# Editing a nanobody against isochorismatase

The target is a bacterial isochorismatase (enterobactin siderophore pathway), possibly a single domain of it: MSEIPGTKEELRALIAEKLEIDPGEIADDDDLIEWGLNSVTTMGLAGRWRRAGLDVDAKTLVRNVTVNGWWALLAAA

The starting nanobody, numbered sequentially along the chain: QVQLQESGGGLVQAGGSLRLSCTASGRTRNIEATGWFRQAPGKDREFVAAISSSGGSTDNAGSVKGRFTISRDNAKNTVYLQMNSLKPEDTAVYYCAASRWPFMNDEDYYDYWGQGTQVTVSS

A model of the two together, with the target as the first chain:
Amino acid sequence: MSEIPGTKEELRALIAEKLEIDPGEIADDDDLIEWGLNSVTTMGLAGRWRRAGLDVDAKTLVRNVTVNGWWALLAAA
Amino acid sequence: QVQLQESGGGLVQAGGSLRLSCTASGRTRNIEATGWFRQAPGKDREFVAAISSSGGSTDNAGSVKGRFTISRDNAKNTVYLQMNSLKPEDTAVYYCAASRWPFMNDEDYYDYWGQGTQVTVSS
Repeated sequence: MSEIPGTKEELRALIAEKLEIDPGEIADDDDLIEWGLNSVTTMGLAGRWRRAGLDVDAKTLVRNVTVNGWWALLAAA
Repeated sequence: QVQLQESGGGLVQAGGSLRLSCTASGRTRNIEATGWFRQAPGKDREFVAAISSSGGSTDNAGSVKGRFTISRDNAKNTVYLQMNSLKPEDTAVYYCAASRWPFMNDEDYYDYWGQGTQVTVSS
């Protein structure tokens, strides 16, 4: 049971699921808030990832709300 | 992309009043809070006041409570800071900021910032 995406494509698919769109519609540097990702969902994901052991600062997540930005944080942790 | 334009700064005598305005343009539908921060020379920037996009929730720093009132006019995409009973210690550059997050008094959650407007309160 991995709560943390292991690839960028797994992350994109998770985000696309939350947005109820096709993963192929999301470009790597698209602003996810503009796609409709709300603050509740974002904070929920951050909390879930921190509980799973990922050392990800929530403030850093909110500054880099793109597939590329989040993957860089997940891959570094 | 959101642009913020402050206006209403200037020089005022102690005890006087000023009204600051912050007009937002661009993709403003994702903004959850708009606020004012200020920075005096040689000091850290500090929270002054903020208002939710609905207008139903406001927060003010203790140092300005009772003297400053934040309000909004959604038809004009404009937030106002009414500053009464001004003191020399209120002298600062005042920045309008907008957040896509509900955390009104933490500057780290503010995504968009204006260029600032100078307020100078003479004794």

Every structure and every effect on binding described here comes from computation, not from experiment.

## CDR3 and the target's helices

Round 1 applies Pro102Leu + Asp108Glu + Tyr109Phe to the binder's CDR3 loop. Pro102 only grazes the target's Ser39, Asp108 forms salt bridges with its Lys59 and Arg63, and Tyr109 rests on its Lys59 and Val62. Predicted binding is improved, and this variant becomes the working design.

Leu102 makes a backbone hydrogen bond to Ser39, plausibly because leucine has the amide hydrogen that proline lacks. Glu108 pairs with Arg63 alone, and Phe109 extends its packing to that arginine. Nearby, binder Trp101 trades target Thr42 for Asn38, binder Phe103 reaches target Ala58, and binder Glu32 bonds to the Ser39 backbone. This round cannot divide the credit among the edits.

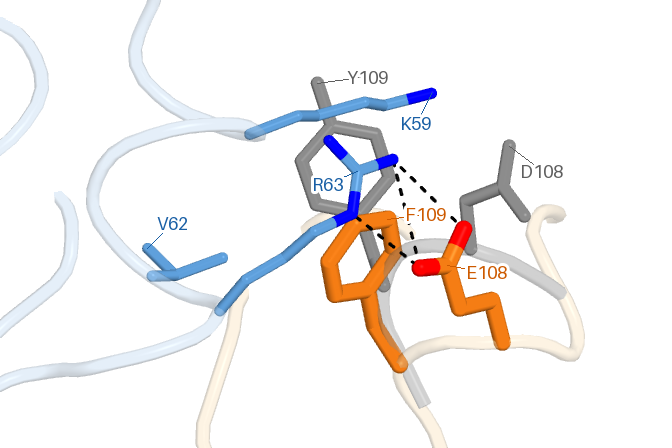
Tyr109Phe and Asp108Glu beside target Lys59, Val62 and Arg63, with old side chains gray, new ones orange and target residues blue. Each close-up shows one of several predicted models, with close polar atoms joined by dashes; the text follows the consensus of the predictions, so the two can differ.

Round 2 makes the edit Arg100His. This CDR3 arginine has a salt bridge to target Asp31 and leans on target Ile33. The variant comes out ahead in the prediction, and the edit is kept.

His100 retains Ile33 but gives up the salt bridge, while binder Glu32 and Leu102 gain packing on target Asn38 and Ser39, respectively. A compact ring may let the loops settle better, and exposed salt bridges often contribute little because water competes for both charges.

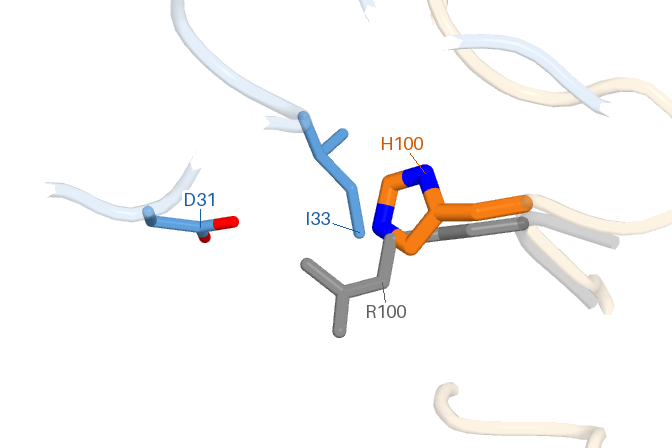
Arg100His near target Asp31 and Ile33.

Round 3 tries Phe103Leu, replacing a CDR3 ring that lies against target Met43, Ala58, Lys59 and Val62. The modelled interaction gets much weaker, so Phe103 stays.

Leucine touches only Met43 and Lys59, and binder Trp101 loses target Leu37 and Asn38. Greasiness alone is evidently not enough here. The broad ring probably spans the patch and helps hold the neighboring tryptophan in place.

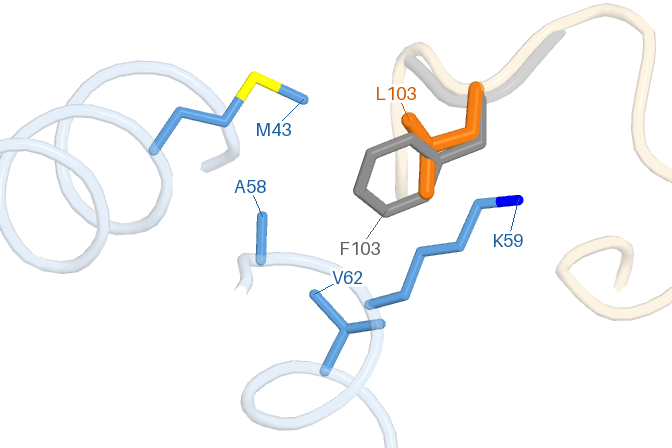
Phe103Leu among target Met43, Ala58, Lys59 and Val62.

In round 4, Glu108Asp shortens the binder acid that pairs with target Arg63. The edit is disfavored by the calculation and is dropped.

Asp108 hardly reaches the arginine. Aspartate did make this salt bridge in the starting design, so the extra length of glutamate seems to matter for the loop as it now sits.

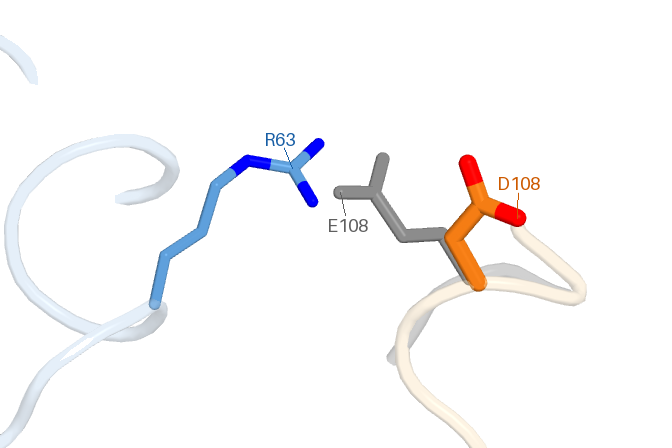
Glu108Asp beside target Arg63.

Round 5 tests Trp101Phe. The CDR3 tryptophan covers target Ile33, Leu37, Asn38, Ser39, Val62 and Val65. Predicted binding is reduced, and the working design keeps Trp101.

Phenylalanine holds the same partners except Val65. The likely reason for the loss is that a single ring fills this largely nonpolar site less completely than the larger indole.

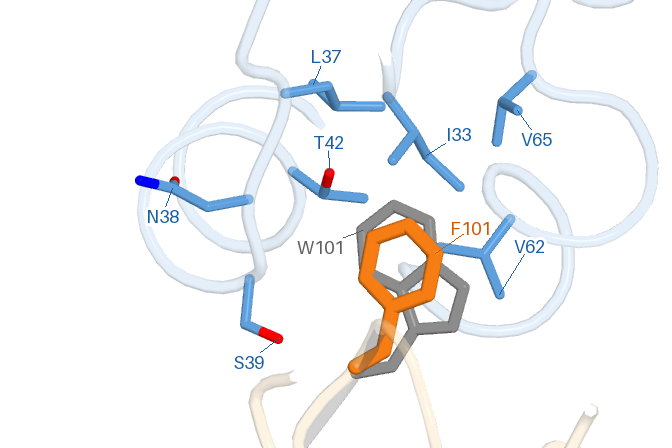
Trp101Phe amid target Ile33, Leu37, Asn38, Ser39, Thr42, Val62 and Val65.

Round 6 combines His100Pro + Leu102Asn + Glu108Tyr + Phe109Glu. In that order, the old residues contact the target at Ile33, at Ser39, at Arg63, and across Lys59, Val62 and Arg63. The variant underperforms badly in silico and is discarded.

No reliable binding arrangement emerges, so there are no new contacts to read. Removing the acid opposite Arg63 and putting a charge beside Val62 are both plausible costs, as is constraining the loop with proline.

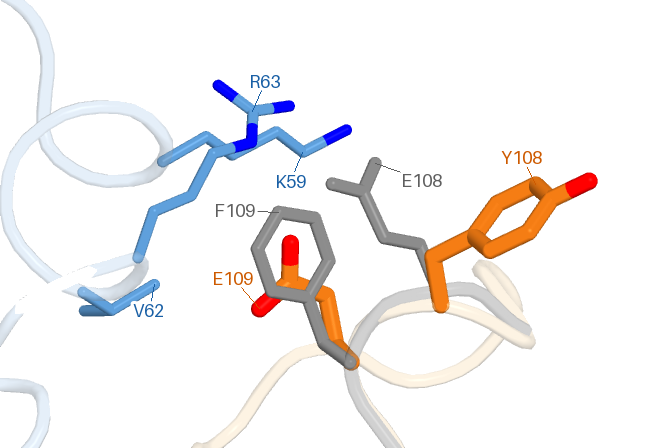
Phe109Glu and Glu108Tyr, laid onto the earlier design's pose, near target Lys59, Val62 and Arg63.

## CDR1 and CDR3 around Ile33, Ser39 and Lys59

Round 7 brings Asn30Ser + His100Arg + Phe103Asn + Asp106His. Asn30, in CDR1, packs against target Ile33 and hydrogen-bonds to its backbone. His100 also touches Ile33, Phe103 covers the target's Met43 patch, and Asp106 pairs with target Lys59. The variant falls far behind in the prediction, leaving the working design as it was.

The model cannot place this nanobody with confidence. Rounds 2 and 3 make the return to arginine and the loss of the ring natural suspects, but the edits cannot be separated.

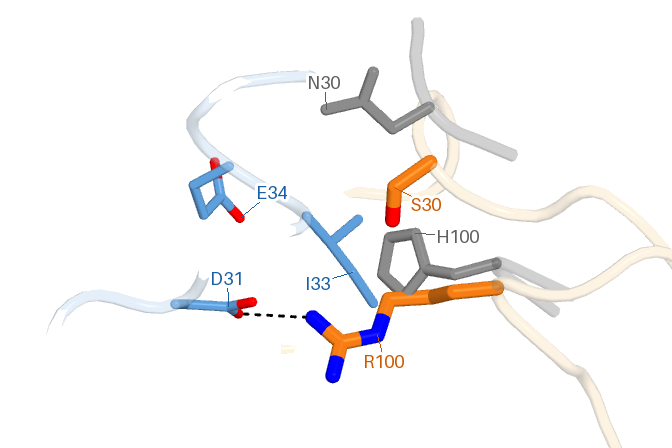
His100Arg and Asn30Ser near target Asp31, Ile33 and Glu34.

Round 8 is Leu102Thr + Asp106Arg + Phe109Tyr. On the target, Leu102 meets Ser39, Asp106 pairs with Lys59, and Phe109 lies over Lys59, Val62 and Arg63. The calculation strongly disfavors the set, and none of it is kept.

Again the docking is uncertain. Arg106 would put a positive charge opposite a lysine, which may be the main problem, whereas Tyr109 was compatible with the starting interface.

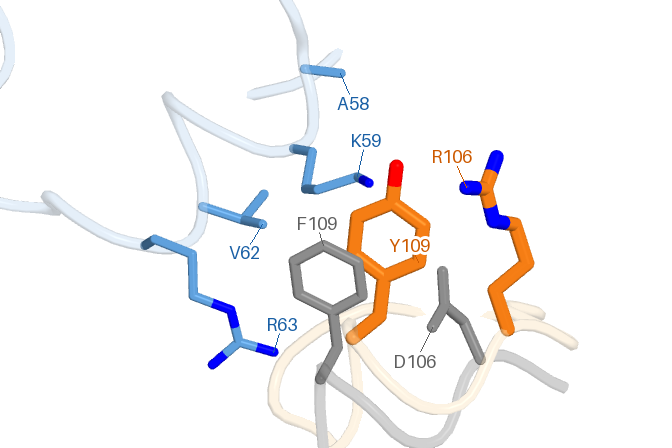
Phe109Tyr and Asp106Arg near target Ala58, Lys59, Val62 and Arg63.

Round 9 introduces Arg29Gln + Asn30His + Ile31Val in CDR1, together with Asp111Lys in CDR3. Of the old residues, only Asn30 steadily touches the target, through Ile33. The modelled interaction gets much stronger, and all of these edits enter the working design.

His30 makes the same backbone hydrogen bond and packing that asparagine did, and the other new residues have no lasting contact. The contacts therefore do not explain the gain. Loop shape or overall charge could be involved, but no edit can be singled out.

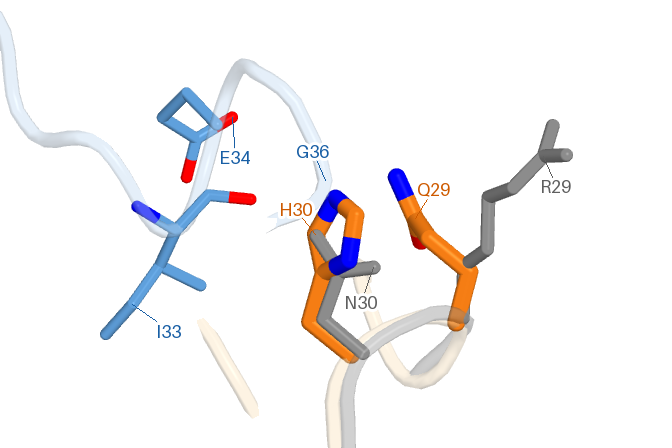
Asn30His and Arg29Gln near target Ile33, Glu34 and Gly36.

Round 10 makes the edit Leu102His, at the CDR3 residue that both packs on target Ser39 and forms a backbone hydrogen bond with it. The variant comes out behind in the prediction, so leucine remains.

His102 preserves the hydrogen bond but loses the packing. A backbone bond depends little on the side chain, and leucine's nonpolar branches seem to add a fit that the polar ring does not.

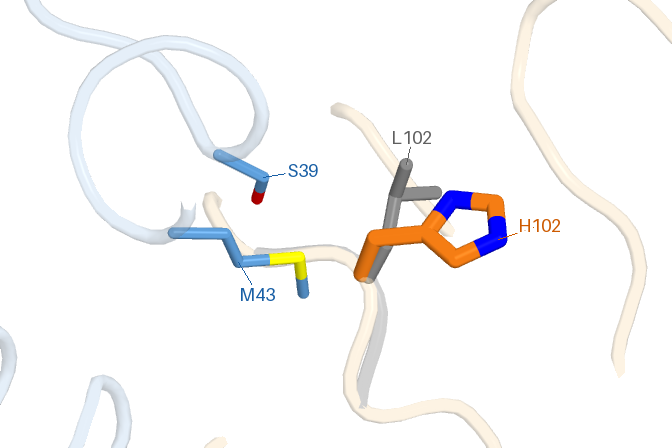
Leu102His beside target Ser39 and Met43.

Round 11 applies His100Tyr + Leu102Glu + Phe103Trp + Glu108Tyr, replacing the binder's partners for target Ile33, Ser39, the Met43 patch and Arg63. Predicted binding is sharply reduced, and the variant is set aside.

The model finds no dependable pose. Larger rings may crowd the interface, and the salt bridge to Arg63 is no longer possible. With so much changed, the result does not show whether Trp103 alone would fit.

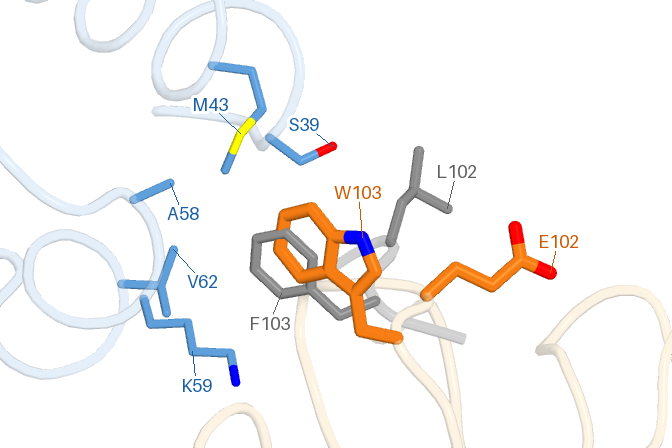
Phe103Trp and Leu102Glu near target Ser39, Met43, Ala58, Lys59 and Val62.

Round 12 joins Arg27Tyr + His30Ile + Phe103Ser + Asp106Glu. In CDR1, Arg27 forms a salt bridge with target Glu34 and His30 holds target Ile33. In CDR3, Phe103 covers the Met43 patch and Asp106 pairs with target Lys59. This variant underperforms the working design by a wide margin in silico and is not adopted.

Its position on the target is unresolved. Serine would leave the Phe103 site mostly empty, and neither CDR1 replacement can reproduce the old side chain's polar chemistry. Those likely costs hide any effect of the mild Asp106Glu edit.

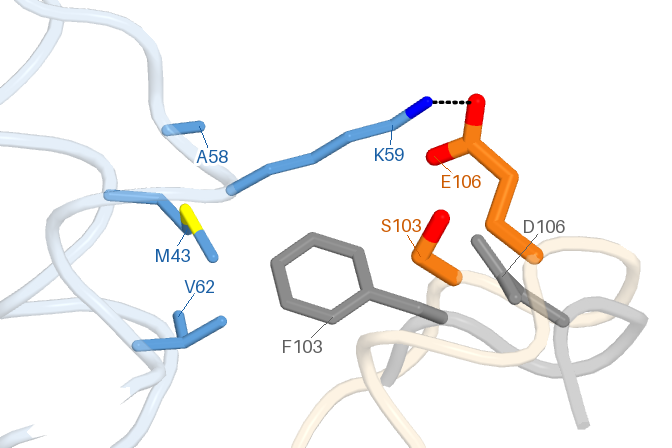
Phe103Ser and Asp106Glu near target Met43, Ala58, Lys59 and Val62.

Round 13 tries His100Arg + Phe103Val + Phe109Ser. His100 sits on target Ile33, while the phenylalanines share target Lys59 and Val62. The modelled interaction becomes far weaker, and the edits are dropped.

No trustworthy complex is predicted. Shrinking both rings probably uncovers the surface around Val62, in keeping with round 3, though the arginine may also contribute.

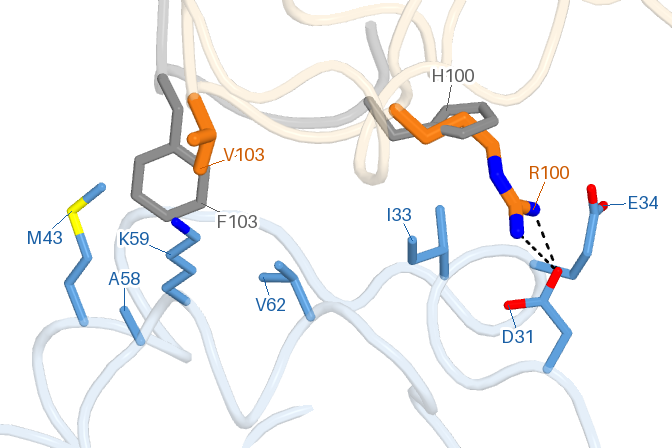
His100Arg and Phe103Val near target Asp31, Ile33, Glu34, Met43, Ala58, Lys59 and Val62.

## CDR2

Round 14 tests Ser57Ile, at a CDR2 position with no steady target contact. Predicted binding is essentially unchanged, and the working design keeps serine.

Isoleucine finds no partner either. Added hydrophobic surface presumably offers little where there is nothing to bury it against.

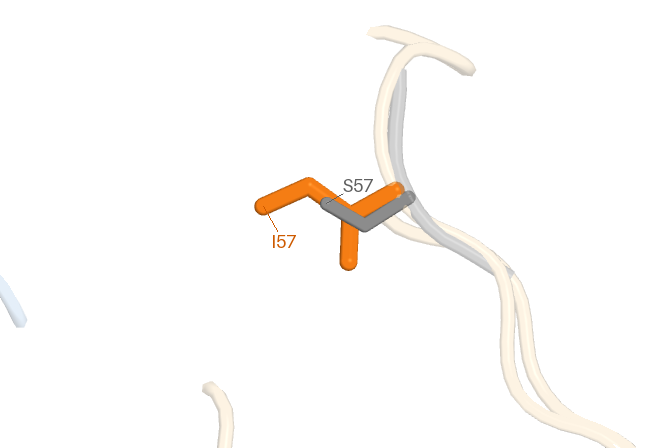
Ser57Ile, with no target residue close enough to be drawn.

## Rings and salt bridges across the site

Round 15 combines Trp101Phe + Asp106Leu + Glu108Asp. Trp101 fills the target site between Ile33 and Val65, and the acids pair with target Lys59 and Arg63. The combination is heavily disfavored by the calculation and is not carried forward.

The nanobody no longer has a credible placement. Trp101Phe and Glu108Asp were each unfavorable alone, and Leu106 cannot form a salt bridge, so the losses probably accumulate.

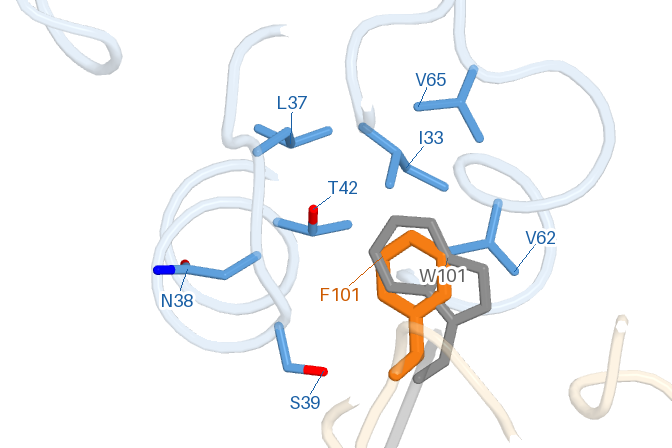
Trp101Phe near target Ile33, Leu37, Asn38, Ser39, Thr42, Val62 and Val65.

Round 16 applies Arg27Phe + His30Tyr + Phe109Tyr. On the target, Arg27 pairs with Glu34, His30 packs on Ile33 and bonds to its backbone, and Phe109 rests on Lys59, Val62 and Arg63. The variant comes out well behind in the prediction, and the working design stands.

Phe27 has no steady contact. Tyr30 spreads over target Ile33, Glu34 and Gly36 but loses the backbone hydrogen bond. Tyr109 exchanges packing on Arg63 for a hydrogen bond, and binder Trp101 loses target Leu37. The new contacts apparently fail to replace CDR1's polar anchors, although no edit is isolated.

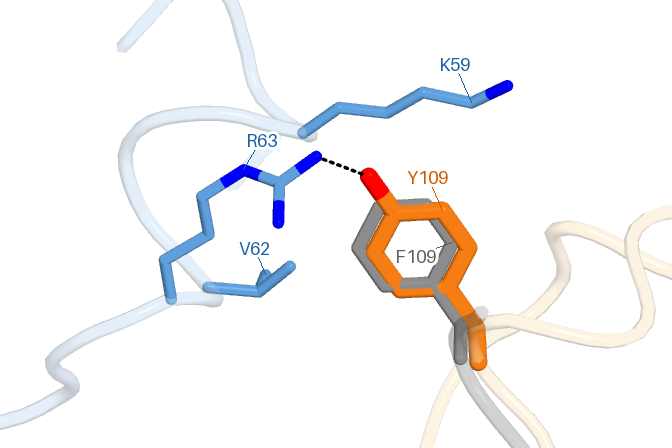
Phe109Tyr beside target Lys59, Val62 and Arg63.

## The whole interface

The best design overall is the one from round 9. It carries Arg29Gln + Asn30His + Ile31Val + Arg100His + Pro102Leu + Asp108Glu + Tyr109Phe + Asp111Lys, has a confidently modelled interface, and far outperforms the start in silico.

Its sequence is: QVQLQESGGGLVQAGGSLRLSCTASGRTQHVEATGWFRQAPGKDREFVAAISSSGGSTDNAGSVKGRFTISRDNAKNTVYLQMNSLKPEDTAVYYCAASHWLFMNDEEFYKYWGQGTQVTVSS

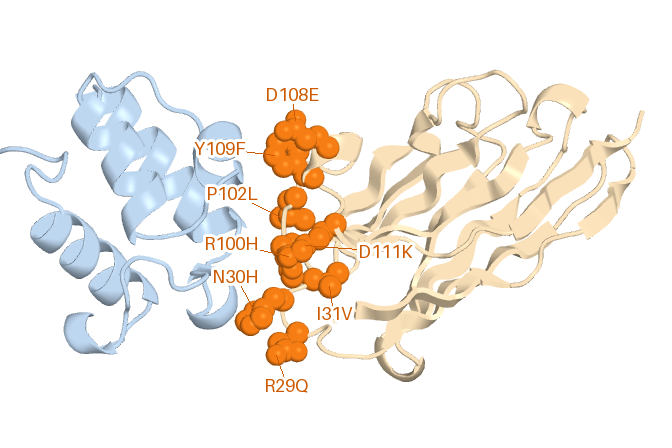
The final complex, with the target pale blue, the binder pale orange and side chains that differ from the start as orange spheres.

Against this target, the predictions favor an aromatic CDR3 core bordered by polar anchors. Single edits support tryptophan at binder position 101, reaching from target Ile33 to Val65, and phenylalanine at 103, over target Met43, Ala58, Lys59 and Val62. They also favor histidine over arginine at 100, leucine over histidine at 102, and glutamate over aspartate at 108, opposite target Arg63.

Evidence from combined edits is less specific, but it points to keeping binder Asp106 opposite target Lys59, Phe109 on Val62, Arg27 opposite Glu34, and a hydrogen-bonding residue such as His30 at the Ile33 backbone. Binder Glu32 bonds to target Ser39 but was never varied. The predictions argue against shrinking the core rings, removing or reversing the charges in the final salt bridges, and replacing several contact residues of the finished interface at once.